# A nanobody against a phage tail assembly chaperone

A phenylalanine in a loop near the end of the target chain marked this site, alongside helices bearing methionine, leucine and basic residues and a second loop carrying aspartates. The target was a phage tail assembly chaperone from Veillonella magna, possibly a single domain of it, and the binder was a nanobody. The structures and binding effects described here came from computation, not from measurement.

Target sequence: MAVNVQDLISKKESIEAKKKQTYDFDTSIGTVTATMPSLSFMAEMSTMDDTSEAEQFLVLSMITEPNLKDKELQQAYECVEPIDIVRKLFLPGEIGELTKAILRTAGFGKGIEAKLHDELKN

Starting nanobody: QVQLVESGGGLVQPGGSLRLSCAASGFALLIFDLYWVRQAPGKGPEWLSHMKAGTTTTKYTDSVKGRFTISRDNAKNTLYLQMNSLKPDDTAVYYCVAKFRLLPDVEYWGQGTQVTVSS

Here is the predicted structure of the unmutated complex.
């Protein structure tokens, strides 16, 4: 269904709300809630050389519930740096899969198909 | 729309130079691993060079090391391949390839540009 200017104007609040949405992800430690990474966050993260470290940083930064930076939690798991909690809580393969899930939910890697515009059908 | 478009290919004499461009739209090249790949008639693809996402770190295959230079202009969202000291064996279709490191199944290819090196 084709979108027009009036539709977009009437949907402004819902469109803006979608950009702020958080999402739940079922993991081995339970359901976690994460926000979507911005393009600017992704650009900064891309400077990290180690892919595993980049994935862990994304998971640490995007999860909003539970609070992975909680001091009591960090101390209980003997974290030296805040990012250590990610390796200590999640299964080794799960960190990468959670990263993929967050990125796909944020629209990364989704293709957009072009179709010939036919004004007579509309 | 995600798109990679190569340009700058053509006919050149041995010893000559060409600069290939790969303009990207719909995504930021900076956050992708970037490659130049060539395919000569009757041969498999040869992965020539790599620029690591988010950095200027580069690698080259032995056949082009010292002759080819990969670079990225983030403001123009364009990848380049400077090719010097061209040889007849460099004749091929050249492709730029973008891979998203954290989503490995995401892989974008351009349509390619022909480079022909002959007298």
């Amino acid at each position: 269904m084709a979108v027009n200017v009036q539709d977009l104007i009437s949907k402004k609040e819902s469109i803006e709300a979608k950009k702020k949405q958080t999402y739940d992800f079922d993991t081995s430690i339970g359901t976690v809630t994460a926000t979507m990474p911005s393009l600017s966050f992704m650009a900064e993260m891309s400077t990290m050389d180690d892919t595993s470290e980049a994935e862990q940083f994304l998971v640490l930064s995007m999860i909003t519930e539970p609070n992975l930076k909680d001091k009591e939690l960090q101390q209980a798991y003997e974290c030296v740096e805040p990012i250590d909690i990610v390796r200590k809580l999640f299964l080794p393969g799960e960190i990468g899969e959670l990263t993929k899930a967050i990125l796909r939910t944020a629209g990364f890697g989704k293709g957009i198909e072009a179709k010939l515009h036919d004004e007579l059908k509309n | 729309q995600v798109q990679l478009v190569e340009s700058g290919g053509g006919l050149v004499q041995p010893g000559g130079s060409l600069r290939l461009s790969c303009a990207a739209s719909g995504f930021a090249l900076l956050i992708f691993d970037l490659y130049w790949v060539r395919q000569a008639p009757g041969k498999g693809p040869e992965w020539l060079s790599h620029m690591k996402a988010g950095t200027t770190t580069t690698k080259y295959t032995d056949s082009v090391k010292g002759r080819f230079t990969i670079s990225r202009d983030n403001a123009k969202n364009t990848l380049y391949l400077q090719m010097n000291s061209l040889k007849p064996d460099d004749t091929a279709v050249y492709y730029c390839v973008a891979k998203f490191r954290l989503l490995p199944d995401v892989e974008y290819w351009g349509q390619g540009t022909q480079v022909t090196v002959s007298s």

Residues are numbered sequentially along each chain, not by an antibody convention. Of the nanobody's three binding loops, CDR3 supplied most of the initial interface, with Ile31 contributing from CDR1. Each trial was made on the baseline, the best design up to that point, and compared with it.

Trial 1. After Gly54 to Thr in CDR2, with Phe100 to Tyr and Pro104 to Ser in CDR3, predicted affinity was reduced. The variant could not be placed reliably on the target. Phe100 had rested against the target's Met42 and Phe108, while the other two residues had only grazed the surface. A hydroxyl may have been unwelcome in that nonpolar patch, but the three effects could not be separated. The baseline stood.

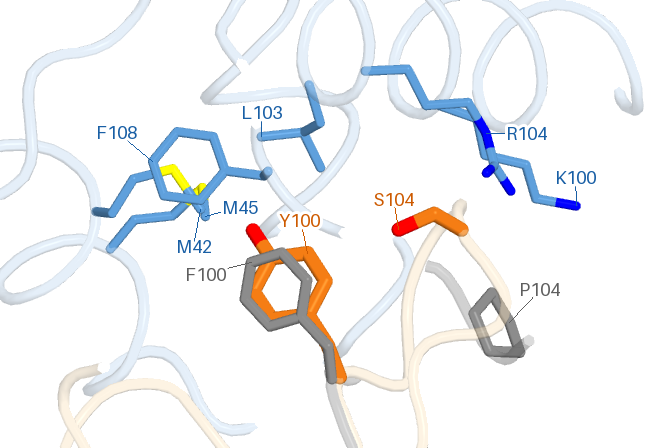
Phe100 to Tyr and Pro104 to Ser, laid onto the earlier pose near target Met42, Lys100 and Phe108, with old side chains gray, new ones orange and target residues blue. Here and below, any dashes link polar atoms that lie close in one sampled model; some don't hold up in repeat predictions, and the text doesn't count them.

Trial 2. With Phe100 to Leu and Pro104 to Asp, the binder was predicted to hold the target about as firmly as before. The smaller leucine kept the contact with the target's Phe108 but lost Met42, while the aspartate formed a salt bridge with the target's Lys100. A gain in charge pairing may have offset a loss of packing. Neither substitution was kept.

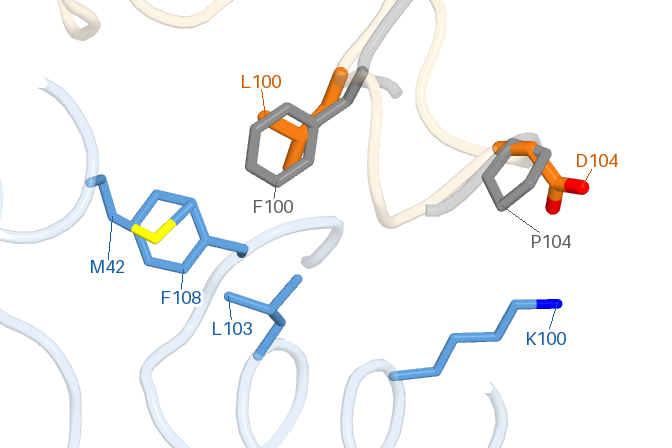
Phe100 to Leu and Pro104 to Asp, with target Met42, Lys100, Leu103 and Phe108.

Trial 3. For Ile31 to Ser and Arg101 to Pro, the computed binding outlook was negative. No dependable complex emerged. Ile31 had covered the target's Met42, Ala43 and Ser46, and Arg101 had hydrogen-bonded to the target backbone at Met48 and Asp49. Serine offers little nonpolar surface and proline donates no hydrogen bonds, so either could have been responsible. Both were discarded.

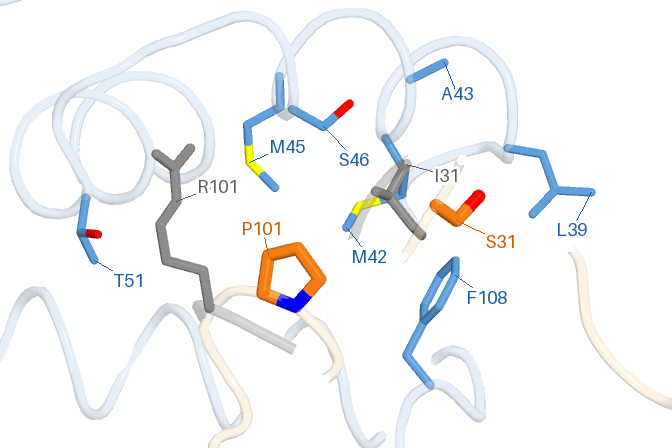
Arg101 to Pro and Ile31 to Ser, with target Met42, Ala43, Ser46 and Thr51.

Trial 4. After Ala53 to Ser, Arg101 to Asp and Leu103 to Trp, modelled affinity fell. The binding geometry became uncertain. Ala53 had only brushed the target's Ser46, but the binder's Leu103 had nestled among the target's Lys100, Leu103, Arg104 and Phe108. Tryptophan may have crowded that space, and aspartate brought a negative charge toward an acidic loop. The baseline was retained.

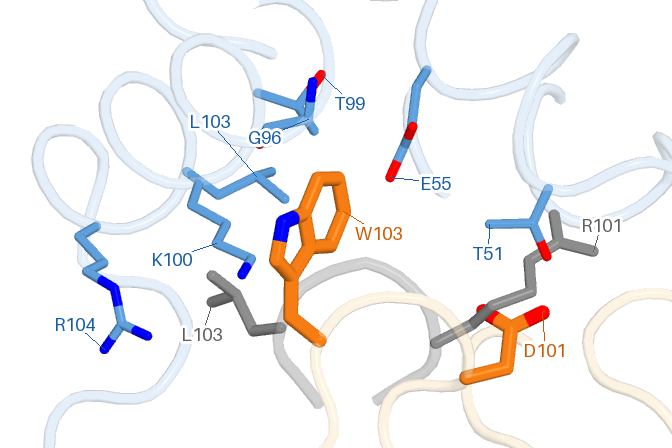
Arg101 to Asp and Leu103 to Trp, laid onto the earlier pose near target Thr51, Lys100, Leu103 and Arg104.

Trial 5. With Lys52 to Tyr and Asp105 to Ser, the binder was expected to hold the target less firmly. Its position could not be established. Asp105 had formed a salt bridge with the target's Arg104, and Lys52 had lain just within reach of the target's Asp49. Each substitution removed a charge complementary to the target, a plausible cause of the decline. Neither was adopted.

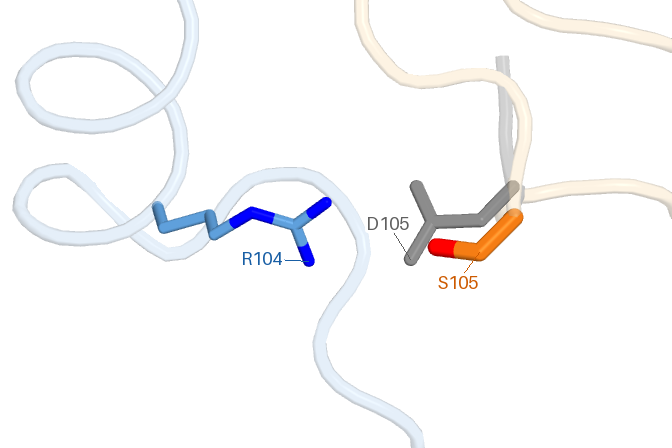
Asp105 to Ser, laid onto the earlier pose beside target Arg104.

Trial 6. Ile31 to Phe, Gly54 to Lys and Arg101 to Lys gave an unfavorable binding forecast. No trustworthy arrangement of the two chains was found. Positions 31 and 54 both gained bulk beside the target helix bearing Ser46. At 101, lysine preserved the charge but lacked arginine's broad, hydrogen-bonding guanidinium group. Any of these could have mattered, and the baseline stayed.

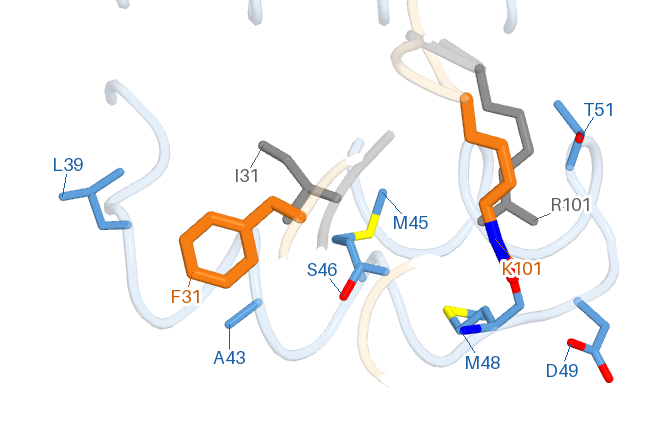
Arg101 to Lys and Ile31 to Phe, with target Ala43, Ser46, Met48 and Asp49.

Trial 7. After Lys52 to Arg and Gly54 to Ala, predicted affinity improved. Where lysine had scarcely reached the target's Asp49, arginine formed a salt bridge with it and also hydrogen-bonded to the backbone of Thr47. The new methyl group at 54 settled against the target's Ala43. Both gains suited the local chemistry, although their shares were unknown. This variant became the baseline.

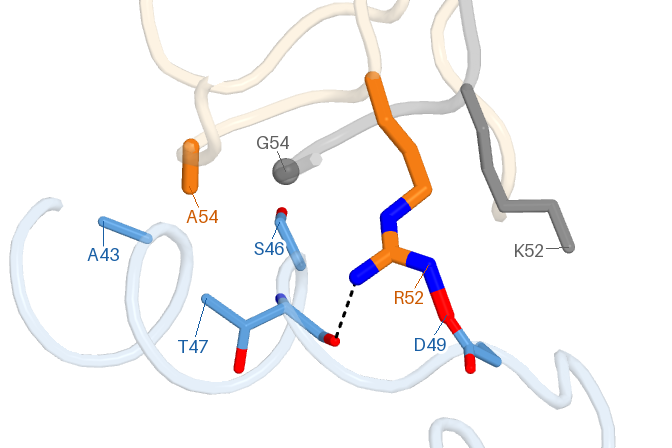
Lys52 to Arg and Gly54 to Ala, with target Ala43, Ser46, Thr47 and Asp49.

Trial 8. With Gly26 to Ser, Ala28 to Ser and Phe32 to Tyr, all in CDR1, the binder held the target more firmly in the model. Ser28 lay against the target's Leu39 as alanine had, and positions 26 and 32 had no persistent contact before or after. The contacts therefore did not explain the gain. All three were carried forward.

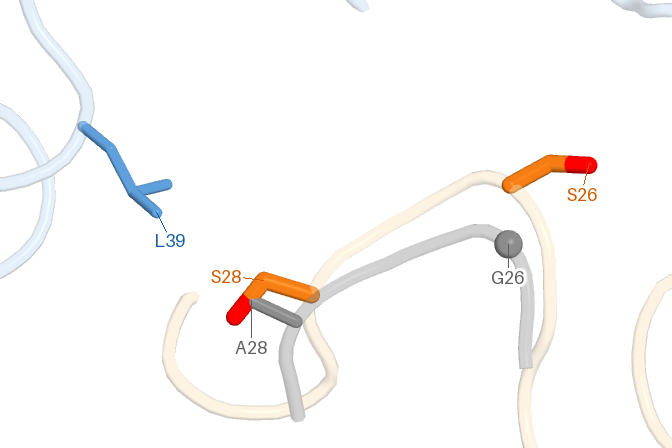
Ala28 to Ser and Gly26 to Ser, with target Leu39.

Trial 9. For Arg101 to His alone, the computed binding outlook was strongly negative. The complex could no longer be modelled with confidence. Arginine had reached past the target's Thr51 to the backbone of Met48 and Asp49. Histidine is shorter and mostly uncharged, and probably could not replace those hydrogen bonds. This trial isolated the importance of Arg101, which was kept.

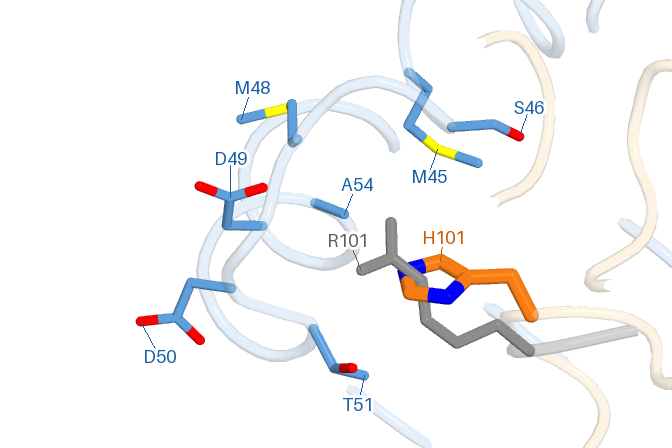
Arg101 to His, with target Met48, Asp49, Asp50 and Thr51.

Trial 10. After Ala53 to Leu, Phe100 to Leu and Leu103 to Arg, predicted affinity dropped sharply. No reliable placement remained. Arginine at 103 replaced a nonpolar contact with a positive charge beside the target's Lys100 and Arg104, where repulsion was plausible. However, the added bulk at 53 and the lost ring at 100 could also have contributed. All three were rejected.

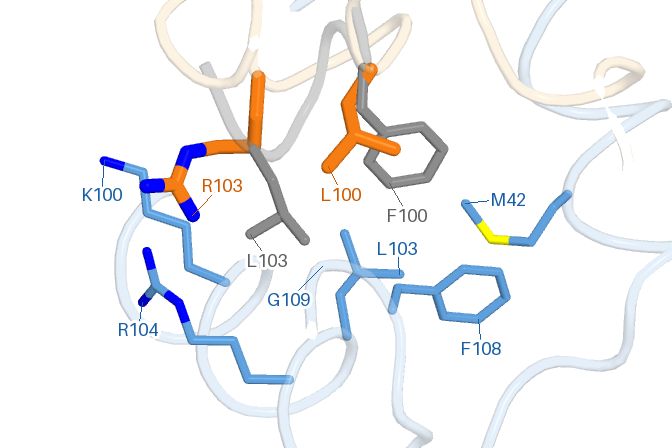
Leu103 to Arg and Phe100 to Leu, laid onto the earlier pose near target Met42, Lys100, Arg104 and Phe108.

Trial 11. With Ile31 to Leu and Val106 to Thr, the binder was predicted to grip the target less firmly. Leucine kept the target's Met42, Ala43 and Phe108 but lost Leu39, which isoleucine reached in this baseline. Threonine met the target's Gly109 just as valine had. Elsewhere, the binder's Leu30 left target Ala43, and Arg52 lost its hydrogen bond to target Thr47. The pattern suggested that branching at 31 mattered, though the substitution was not tested alone. The baseline held.

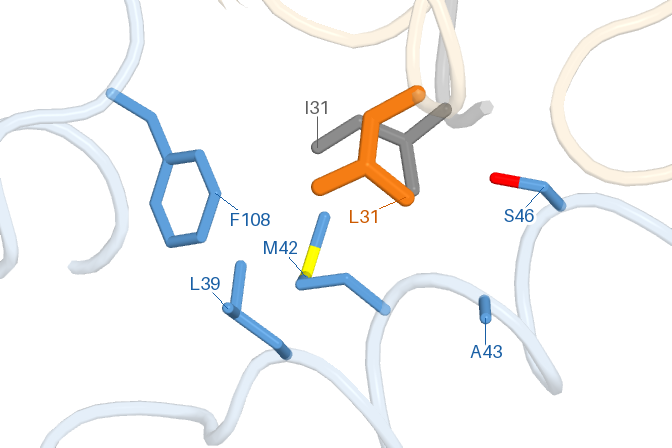
Ile31 to Leu, with target Leu39, Met42, Ala43 and Phe108.

Trial 12. For the binder's Tyr108 to Ile, the predicted effect on binding was about neutral. The tyrosine had only skimmed the target's Gly109 and Lys110, and isoleucine made no lasting contact. This position at the end of CDR3 apparently contributed little, and tyrosine remained.

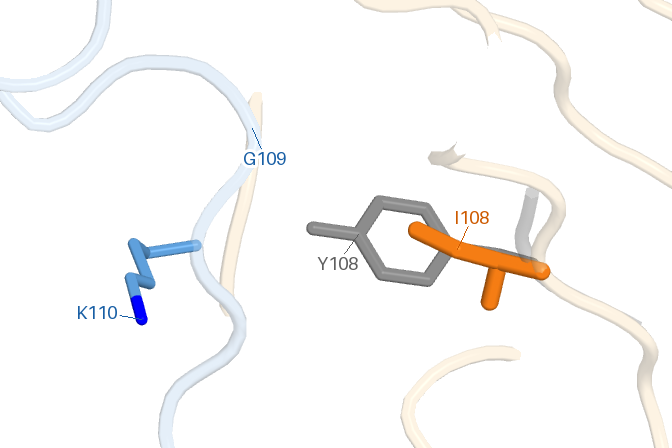
Binder Tyr108 to Ile, with target Gly109 and Lys110.

Trial 13. After Thr55 to Ala and Arg101 to Glu, computed affinity was greatly reduced. The variant had no well-defined binding mode. Thr55, in CDR2, had leaned on the target's Thr47. Glutamate at 101 could not donate arginine's hydrogen bonds and was probably repelled by the target's Asp49 and Asp50. The result agreed with trial 9, leaving the cost at 55 unknown. Neither was kept.

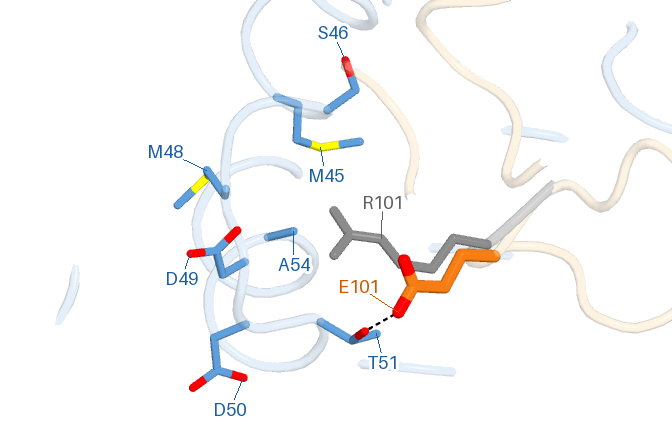
Arg101 to Glu, with target Met48, Asp49, Asp50 and Thr51.

Trial 14. With Phe100 to Trp and Leu102 to Thr, the binder was expected to hold the target far less firmly. It could not be positioned with any certainty. Leu102 had contacted the target's Met45, Thr99 and Leu103, which a small polar threonine would cover poorly. Tryptophan may also have been too large for the space by the target's Met42 and Phe108. The baseline was unchanged.

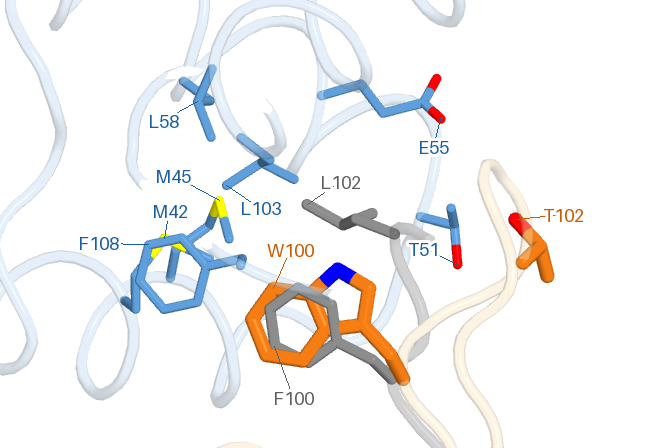
Leu102 to Thr and Phe100 to Trp, laid onto the earlier pose near target Met42, Met45, Leu103 and Phe108.

Trial 15. For Leu102 to Trp alone, the computed binding outlook was strongly positive. The indole kept the target's Met45 and Leu103, gave up Thr99, and extended to Met42, Thr51 and Ala54 while hydrogen-bonding to Ser46. The binder's Arg101 exchanged its packing against target Thr51 for a hydrogen bond, and Gln1 met target Glu113. Leucine had apparently underfilled a hollow suited to a broad ring with a polar edge. This variant became the baseline.

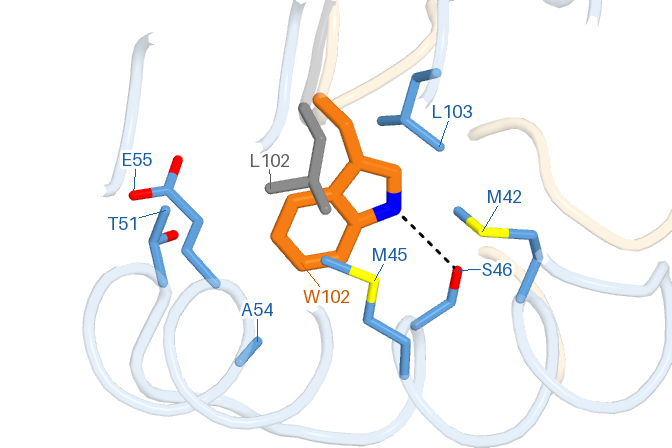
Leu102 to Trp, with target Met42, Met45, Ser46, Thr51, Ala54 and Leu103.

Trial 16. After Ile31 to Leu and Phe100 to Leu, predicted affinity fell steeply. As before, Leu31 lost the target's Leu39 and Leu100 lost its Met42. The binder's Ser28 also left Leu39 and Trp102 left Met42, although Arg101 regained its packing against target Thr51. Two conservative substitutions thus seemed to loosen a shared nonpolar cluster, with no new salt bridge to compensate as in trial 2. Both were dropped.

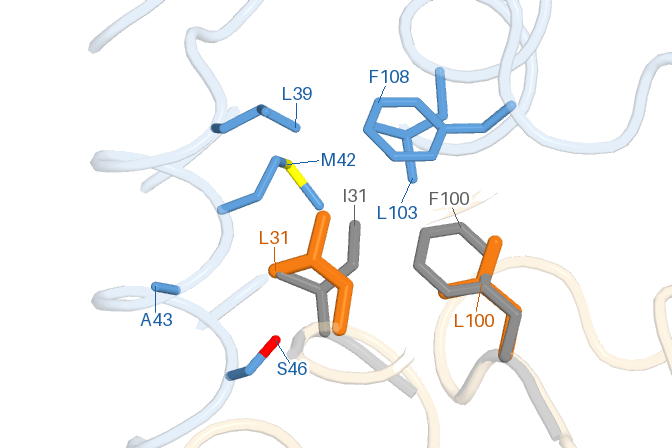
Ile31 to Leu and Phe100 to Leu, with target Leu39, Met42, Ala43 and Phe108.

Trial 17. With Ser28 to Gly and Tyr32 to Gly, the binder's modelled hold was far weaker. No credible complex was obtained. Ser28 had touched the target's Leu39, and Tyr32 had by now made glancing contact with its Gly109. Such modest contacts hardly explained so large a loss, but the glycines may have made CDR1 too flexible. The baseline was retained.

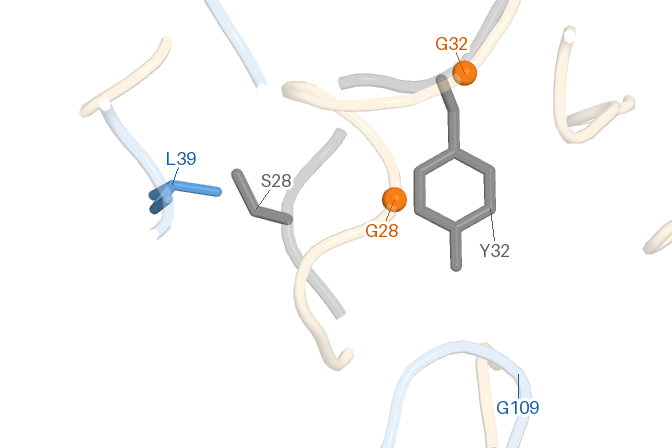
Ser28 to Gly and Tyr32 to Gly, laid onto the earlier pose near target Leu39 and Gly109.

Trial 18. For Ala53 to Leu alone, the binding forecast was strongly unfavorable. Alanine had just grazed the target's Ser46, and leucine found no stable contact. Its neighbors suffered: Arg52 lost both target Thr47 and Asp49, and the binder's Ala54 left target Ala43. The larger side chain probably displaced CDR2, which could also have contributed in trial 10. Alanine stayed.

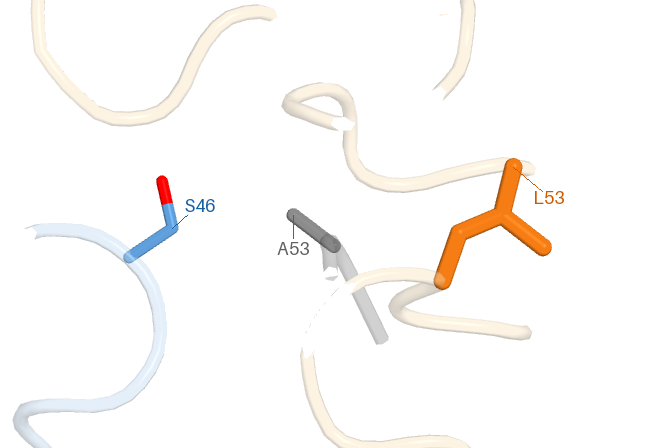
Ala53 to Leu, with target Ser46.

The best design was that of trial 15, carrying Gly26 to Ser, Ala28 to Ser, Phe32 to Tyr, Lys52 to Arg, Gly54 to Ala and Leu102 to Trp. It was predicted to bind far better than the starting nanobody, and its interface was modelled with confidence.

Final nanobody: QVQLVESGGGLVQPGGSLRLSCAASSFSLLIYDLYWVRQAPGKGPEWLSHMRAATTTTKYTDSVKGRFTISRDNAKNTLYLQMNSLKPDDTAVYYCVAKFRWLPDVEYWGQGTQVTVSS

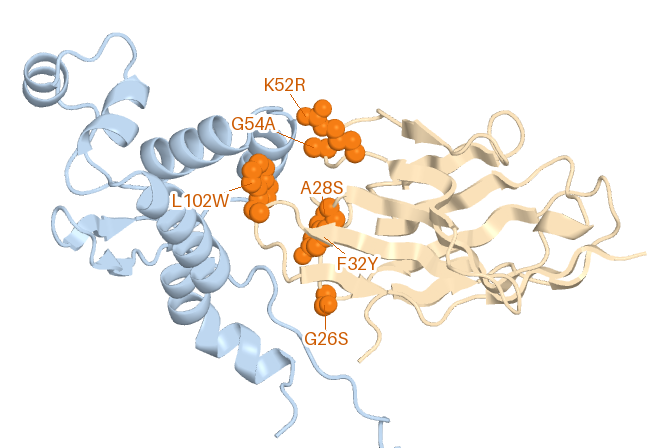
The whole final complex, with the target pale blue, the binder pale orange and the side chains that differ from the start as orange spheres.

The predictions favored a closely fitted nonpolar center. Binder position 102 did best with tryptophan, spanning the target's Met42, Met45 and Leu103 and hydrogen-bonding to Ser46. Around it, the binder's Ile31, Phe100 and Leu103 enclosed the target's Phe108, although the evidence for each came only from combined substitutions. At the margins, the predictions favored arginines at binder positions 52 and 101, facing the target's backbone and acidic loop from Thr47 to Asp49, and an aspartate at 105 opposite the target's Arg104. Alanine suited binder positions 53 and 54, and CDR1 fared better with Ser26, Ser28 and Tyr32 as a set. The clearest things to avoid were replacing Arg101 and adding bulk at 53. Less certainly, the predictions also disfavored reshaping Ile31 or Phe100, shrinking 102, placing a positive charge at 103, and putting glycines at 28 and 32.